The starting design was a 72-residue minibinder with three helices, set against a DUF3263 domain-containing protein. It covered a stretch of target helix, the loop after it and the start of the next helix.

Target sequence: MALGGEESEQRRRFADSLRHADVSIEELWLRYFTLGGHAGQFEVEAYIHGAIALPALQRDILAHALNERLDELHSGAPRAPYSVDSPREAPDQTPDDEAGGQAGGGPEKESGER

Starting design: SFSEEAKARIKESAKDYFIYGLKNYGESPDEVVERFKKLVDSYDGSESERVKLFLKFLKEIAEEYKEEEAAA

Here is the predicted structure of the unmutated complex.
Amino acid sequence: MALGGEESEQRRRFADSLRHADVSIEELWLRYFTLGGHAGQFEVEAYIHGAIALPALQRDILAHALNERLDELHSGAPRAPYSVDSPREAPDQTPDDEAGGQAGGGPEKESGER
Amino acid sequence: SFSEEAKARIKESAKDYFIYGLKNYGESPDEVVERFKKLVDSYDGSESERVKLFLKFLKEIAEEYKEEEAAA
């Protein structure tokens, strides 16, 4: 599947915001994990560098973790975007297969469907 | 309390963390566990049950690895 520009754009803006956050990738990962993130530290680092994709929910939890850190710093830096803030792809009922995650009504987050 | 699926995901994350420490940082099993403990201590304000379970699994994984190495 060719990655849409929207996922790559979310990642690039995330990485840009991360540069302002004064947080190591390890600390960011722990924040993400504490919030219910499913990806491992290695996967998060690979996503940040563009080597793998993450499902939208996981990208959004990661964005939230970073934005919490930016709020703690009272930073005026741009916040990391959520997946719904990206331009929409063509409307299509693609199967809701989460790469790296699993579909299903997952309870680990209030709306962590699998 | 965590579902069995949630526990399995947390355990898989701990396995990934362990392997990464061994392969990329050249750490011993005990060093991986200690680094995670230090990371948790440095992160202000988290006493998450997910983190506690992760640490439990990480310790178990490290002990199993050492037992396998000793048996070889």

From binder helix 1, R9 hydrogen-bonded to the target's H38, while I10, Y17 and Y20 lay against the target's F33, W29 and F42, respectively. Helix 2 placed F36, L39 and Y43 around the target's L30, and its R35 formed a salt bridge with the target's E26. Helix 3 brought R50, V51 and F54 up to the target's F33. Nothing here was measured in a lab: the structures and the effect of every replacement were computed.

The first step was L39→F, at a helix 2 leucine that rested on the target's E26, E27 and L30. The variant was predicted to bind far worse and could not be placed reliably on the target. A rigid aromatic ring may simply be too bulky where the two helices meet. The starting design was kept.

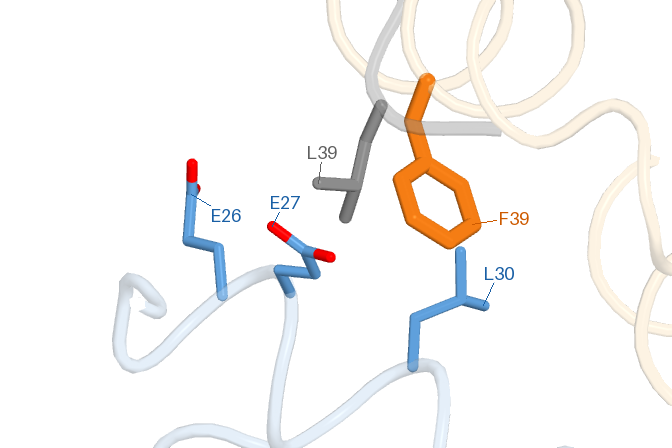
L39→F laid onto the earlier pose near the target's E26, E27 and L30, with the old side chain gray, the new one orange and target residues blue. Only one of the repeated predictions is pictured each time, with dashes for its possible hydrogen bonds; the text follows the consensus of the predictions, so the two can differ.

Next came S13→Q in helix 1, where the serine only grazed the target's H38. This was expected to enhance affinity, and it became the best design so far. The glutamine lay against the target's F33 and H38 and hydrogen-bonded to the backbone of G37, H38 and A39. Loops often leave backbone groups unpaired, and glutamine probably had the length to reach these, with an amide that can both donate and accept hydrogen bonds.

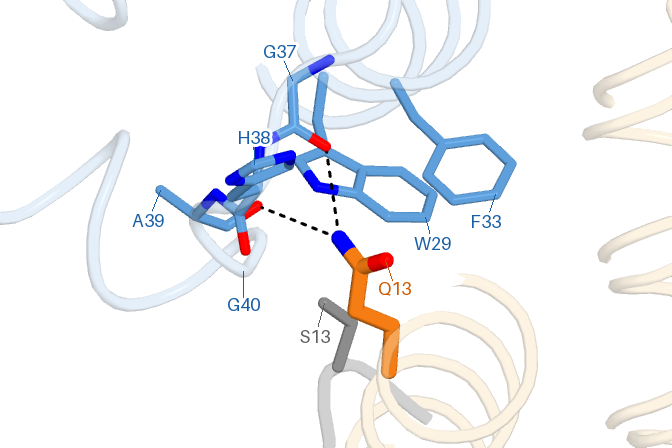
S13→Q beside the target's F33 and loop residues G37, H38 and A39.

With Q13 in place, R50→K changed a helix 3 arginine that touched the target's F33 and G36 and hydrogen-bonded to the backbone of F33 and G37. The result was a predicted loss, and arginine stayed. Lysine kept both kinds of contact with F33 but no longer reached G36 or G37. The charge was the same, so the difference likely lay in arginine's broad guanidinium group, which can bridge backbone oxygens at the end of a helix.

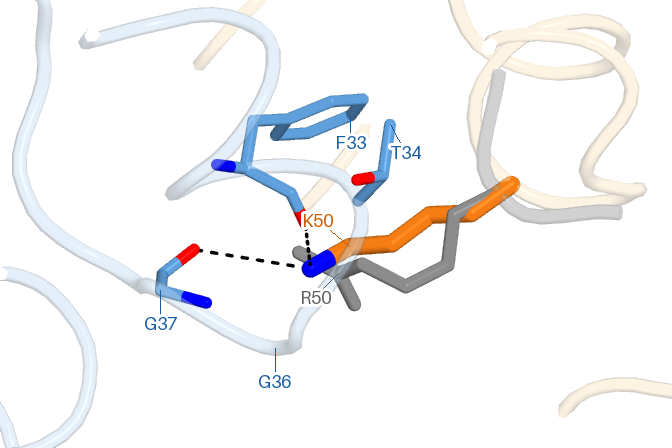
R50→K next to the target's F33, T34, G36 and G37.

S48→R replaced a binder loop serine that just brushed the target's T34. It was expected to hurt and was dropped. The arginine found no lasting partner. Elsewhere, the binder's D16 and Y20 picked up contacts around the target's G40 and Q41, while its V51 came off F33. That trade may have been unfavorable, though the contacts give no clear explanation.

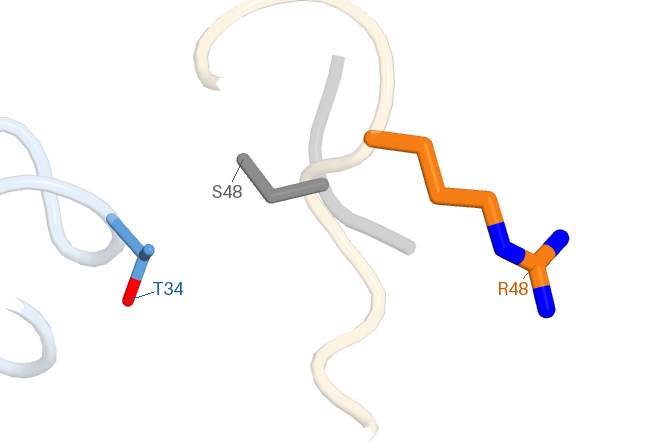
S48→R near the target's T34.

Y17→K followed, at the helix 1 tyrosine lying against the target's W29. A large predicted loss ruled it out, and no dependable binding pose emerged. A thin, charged lysine is presumably a poor substitute for a flat ring against tryptophan, even with the target's acidic E26 nearby.

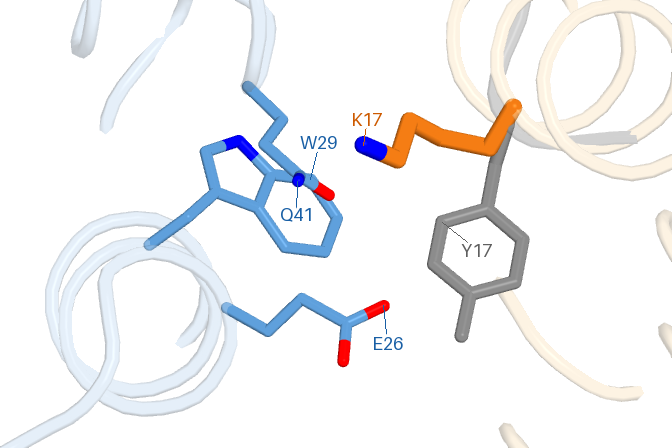
Y17→K laid onto the earlier pose, with the target's E26, W29 and Q41.

The next step, Y43→L, involved a helix 2 tyrosine in contact with the target's L30, R31 and T34. Predicted binding was about the same, so tyrosine remained. Leucine held on to L30 and R31 and exchanged T34 for E27, suggesting that either side chain could cover this patch in that pose.

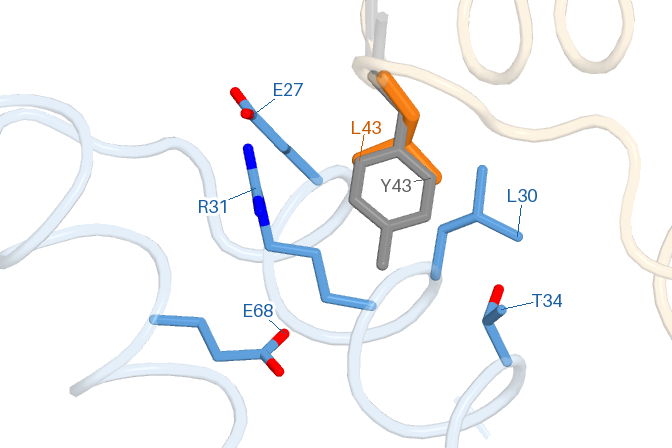
Y43→L among the target's E27, L30, R31 and T34.

Q13→R + S42→K + V51→K + F54→Y were then made together. Q13 had been bonded to the target's loop backbone, S42 had been marginally in touch with its E27, V51 had rested on its F33, and F54 on both W29 and F33. The combination was predicted to bind much worse, with no trustworthy pose, and was discarded. Losing the glutamine's hydrogen bonds or putting charged and polar groups beside the target's aromatic rings could each be responsible, but no single replacement can be blamed.

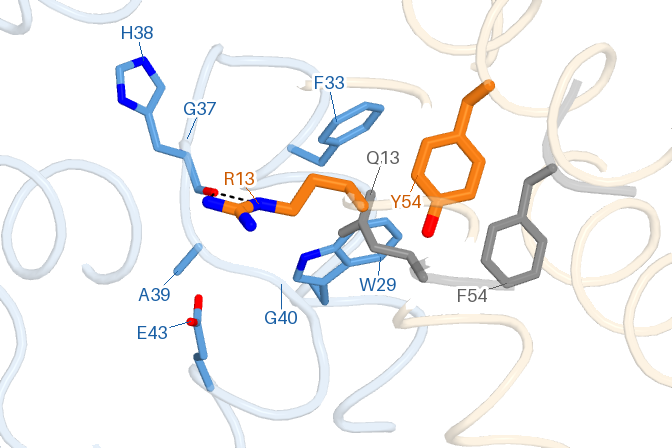
Q13→R and F54→Y, with the target's W29, F33 and loop from G37 to G40.

R50→H returned to the arginine that bridged the backbone of the target's F33 and G37. This was expected to reduce affinity sharply, and it was not kept. Histidine still touched F33 but made neither hydrogen bond, probably because it is too short, and it is also mostly uncharged. The binder's V51 lost F33 as well, and a new hydrogen bond from its Y43 to the target's T34 evidently did not compensate.

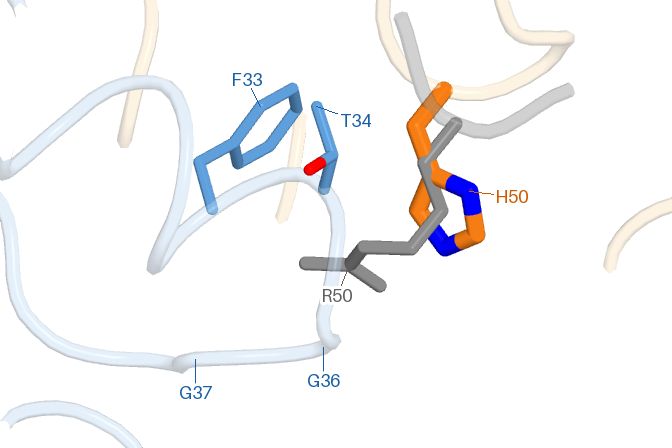
R50→H beside the target's F33, T34, G36 and G37.

Q13→N shortened by one carbon the side chain that bonded to the backbone of the target's G37, H38 and A39. The predicted loss was large, and the complex could no longer be modelled with confidence, so glutamine stayed. Asparagine carries the same amide, which points to reach and geometry as the likely requirement.

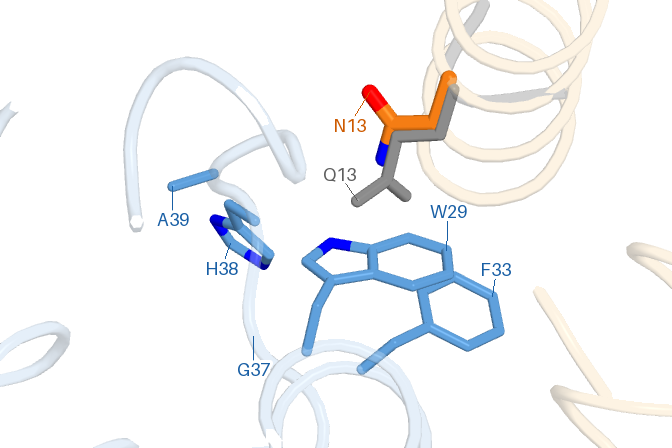
Q13→N laid onto the earlier pose, facing the target's F33, G37, H38 and A39.

R50→E reversed the charge of the arginine held against the target's F33, G36 and G37. It was expected to hurt badly and was set aside. Glutamate touched F33 but formed no backbone hydrogen bonds. A carboxylate has no hydrogen to offer backbone oxygens and would tend to repel them. The predicted order of arginine, then lysine, then histidine and glutamate far behind fits a site that prefers a long, positive donor.

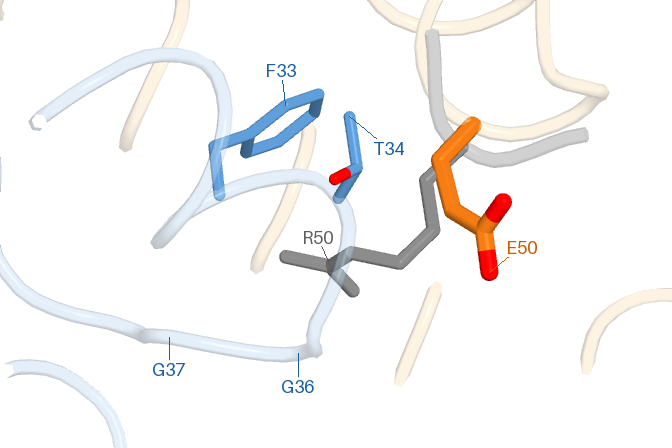
R50→E with the target's F33, T34, G36 and G37.

The following step combined K23→I + G45→Y + E49→K + R50→K. Of the old residues, only R50 had steady contact with the target, at F33, G36 and G37. This variant was predicted to bind better, and all four replacements entered the best design so far. The new Y45, in the loop after helix 2, lay across the target's L30, R31 and T34. I23 and K49 made no stable contact, and K50 held only F33, including the backbone bond.

The pose also shifted. The binder's D16 met the target's G40 and bonded to the Q41 backbone, and its Y17 reached Q41, while its Y43 left L30 and R31 and its V51 left F33. Y45 is a plausible source of the gain, since it put a large ring where glycine had no side chain, but it was never tested alone. R50→K had been a predicted loss by itself, so it may have been carried by the others or tolerated better in the new pose.

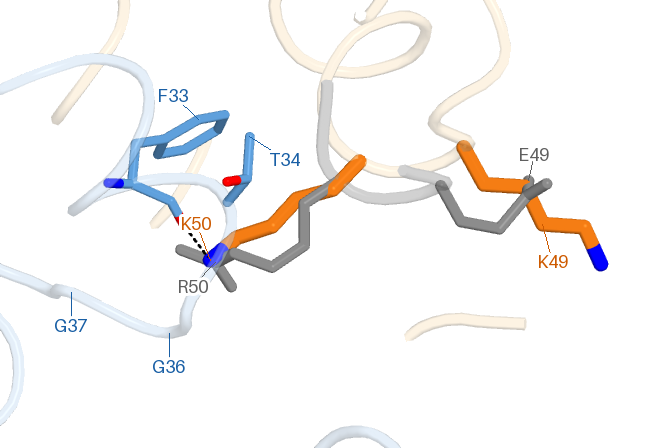
R50→K and E49→K, with the target's F33, T34, G36 and G37.

On that new background, R9→T replaced a helix 1 arginine lying against the target's H38. It made no real difference to predicted binding and was not adopted. Threonine also touched H38, and the binder's D16 gained contact with the target's F42. A long, charged side chain seemed unnecessary at position 9.

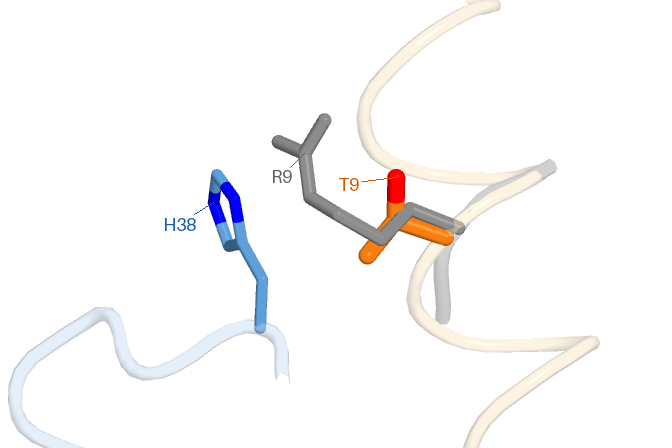
R9→T next to the target's H38.

F2→N altered a residue at the binder's N-terminus that had only a glancing contact with the target's E98, far along the chain from the main site. Affinity was expected to fall, so phenylalanine stayed. Asparagine had no steady target contact, and the binder's D16 again picked up the target's F42. These contacts do not account for the loss.

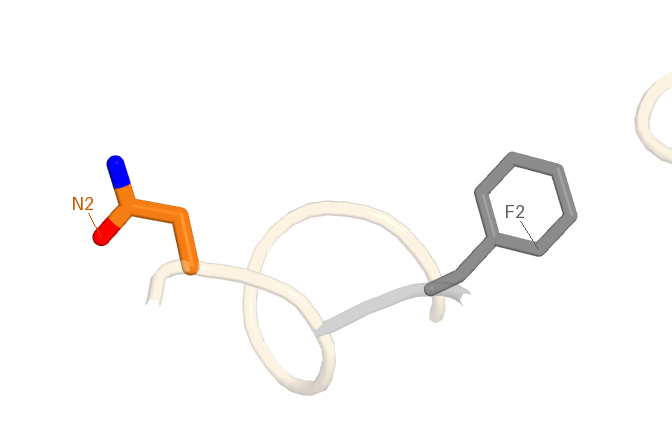
F2→N with the old binder laid onto the new pose and no target residue close enough to be drawn.

Y43→L was then tried on the shifted pose, where the tyrosine touched and hydrogen-bonded to the target's E27. This time it was expected to help, and it joined the best design so far. Leucine contacted the target's E27, L30 and R31. The binder's L39 also gained E27, although its Y17 lost Q41. With Y45 now on the same patch, the smaller leucine may have fitted where a second tyrosine could not. A replacement that was neutral earlier can thus be worth retesting once its neighbors change.

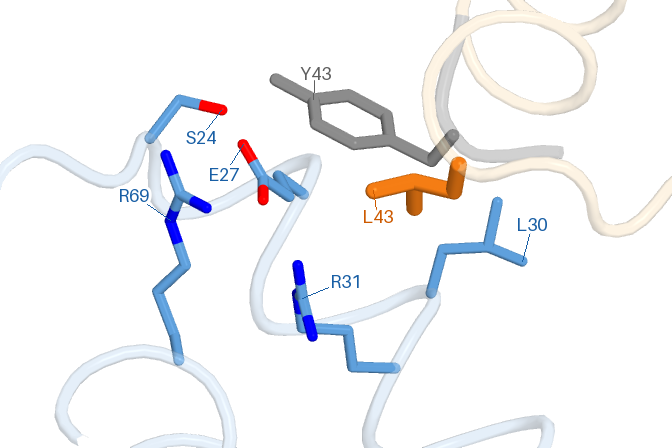
Y43→L with the target's E27, L30 and R31.

Y25→N changed a helix 1 tyrosine that scarcely reached the target's E26. The prediction was essentially unchanged, and the replacement was left out. Asparagine was equally peripheral, while the binder's Y17 gained contact with the target's E26 and its Y45 lost R31. Position 25 appeared to contribute little.

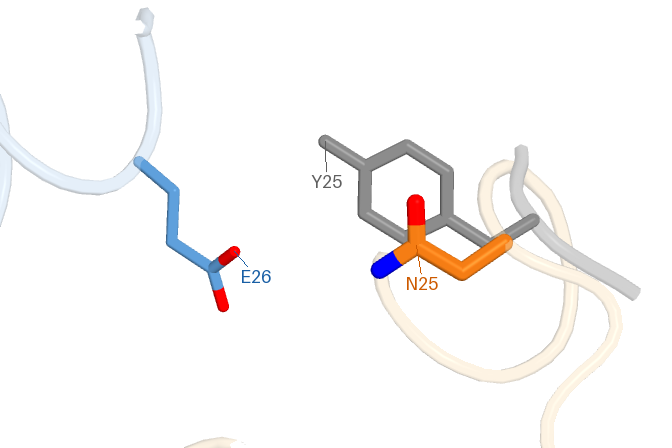
Y25→N near the target's E26.

N24→R lengthened the neighboring residue, which had only skimmed the target's F42. It was expected neither to help nor to hurt, so asparagine remained. The arginine did lie against F42 and form a salt bridge with the target's E45, and the binder's Y17 regained Q41. Salt bridges at an exposed edge often add little because water competes for both charges, which may be what happened here.

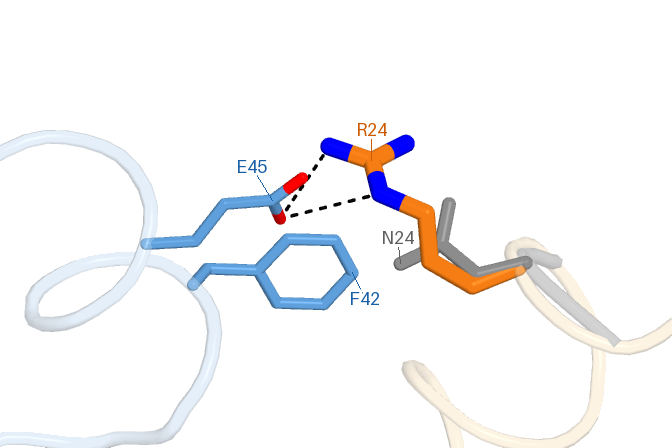
N24→R beside the target's F42 and E45, with the old binder laid onto the new pose.

Y20→L + R35→Q + L39→V + F54→M touched all three helices. Y20 had covered the target's Q41, F42 and E45, with a hydrogen bond to E45, and R35 had formed the salt bridge to its E26. L39 had rested on the target's E26, E27 and L30, and F54 on its W29 and F33. The variant was predicted to bind far worse, gave no reliable pose and was rejected. Removing aromatic rings and a charge pair while shortening L39 probably cost too much at once, though the separate effects are unknown.

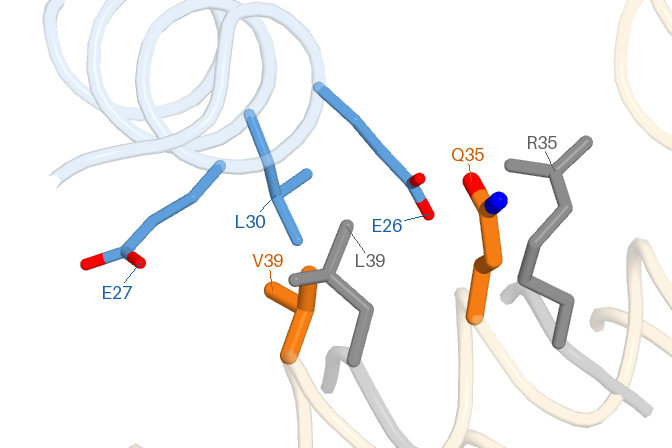
L39→V and R35→Q laid onto the earlier pose, with the target's E26, E27 and L30.

The best design overall carried S13→Q + K23→I + Y43→L + G45→Y + E49→K + R50→K. It was predicted to bind far better than the start, with a confidently modelled interface.

Final design: SFSEEAKARIKEQAKDYFIYGLINYGESPDEVVERFKKLVDSLDYSESKKVKLFLKFLKEIAEEYKEEEAAA

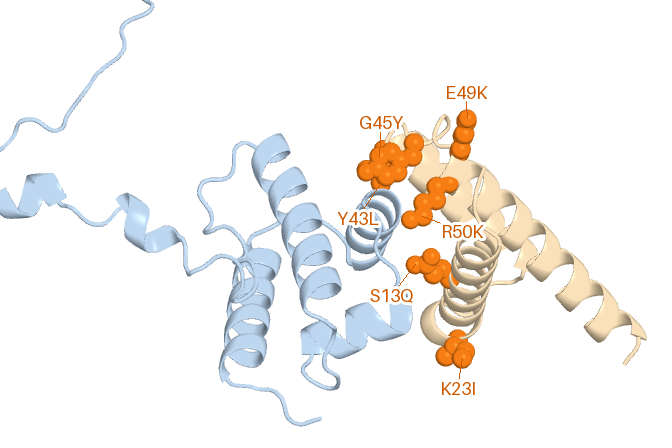
The whole final complex, with the target pale blue, the binder pale orange and the side chains that differ from the start as orange spheres.

For this target, the predictions favor a binder that covers the hydrophobic W29, L30 and F33 and hydrogen-bonds to the backbone of the adjoining loop. The clearest preferences were glutamine at binder position 13 to reach that loop, tyrosine at 17 against the target's W29, and leucine at 39 against its E26, E27 and L30. Position 50 favored a long, positive donor for the target's F33 backbone, with arginine ahead of lysine when compared directly. Leucine at 43 was favored once tyrosine occupied 45 in the shifted pose, the pair covering the target's L30 and R31.

The binder's I10, F36 and F54 completed the hydrophobic cover, its D16, I19 and Y20 met the region around the target's F42, and its R35 paired with the target's E26, although none of these was tested alone. Positions 9, 24 and 25 tolerated the replacements tried. The predictions argue against asparagine at 13, lysine at 17, phenylalanine at 39, and histidine or glutamate at 50, and less strongly against arginine at 48 or asparagine at 2.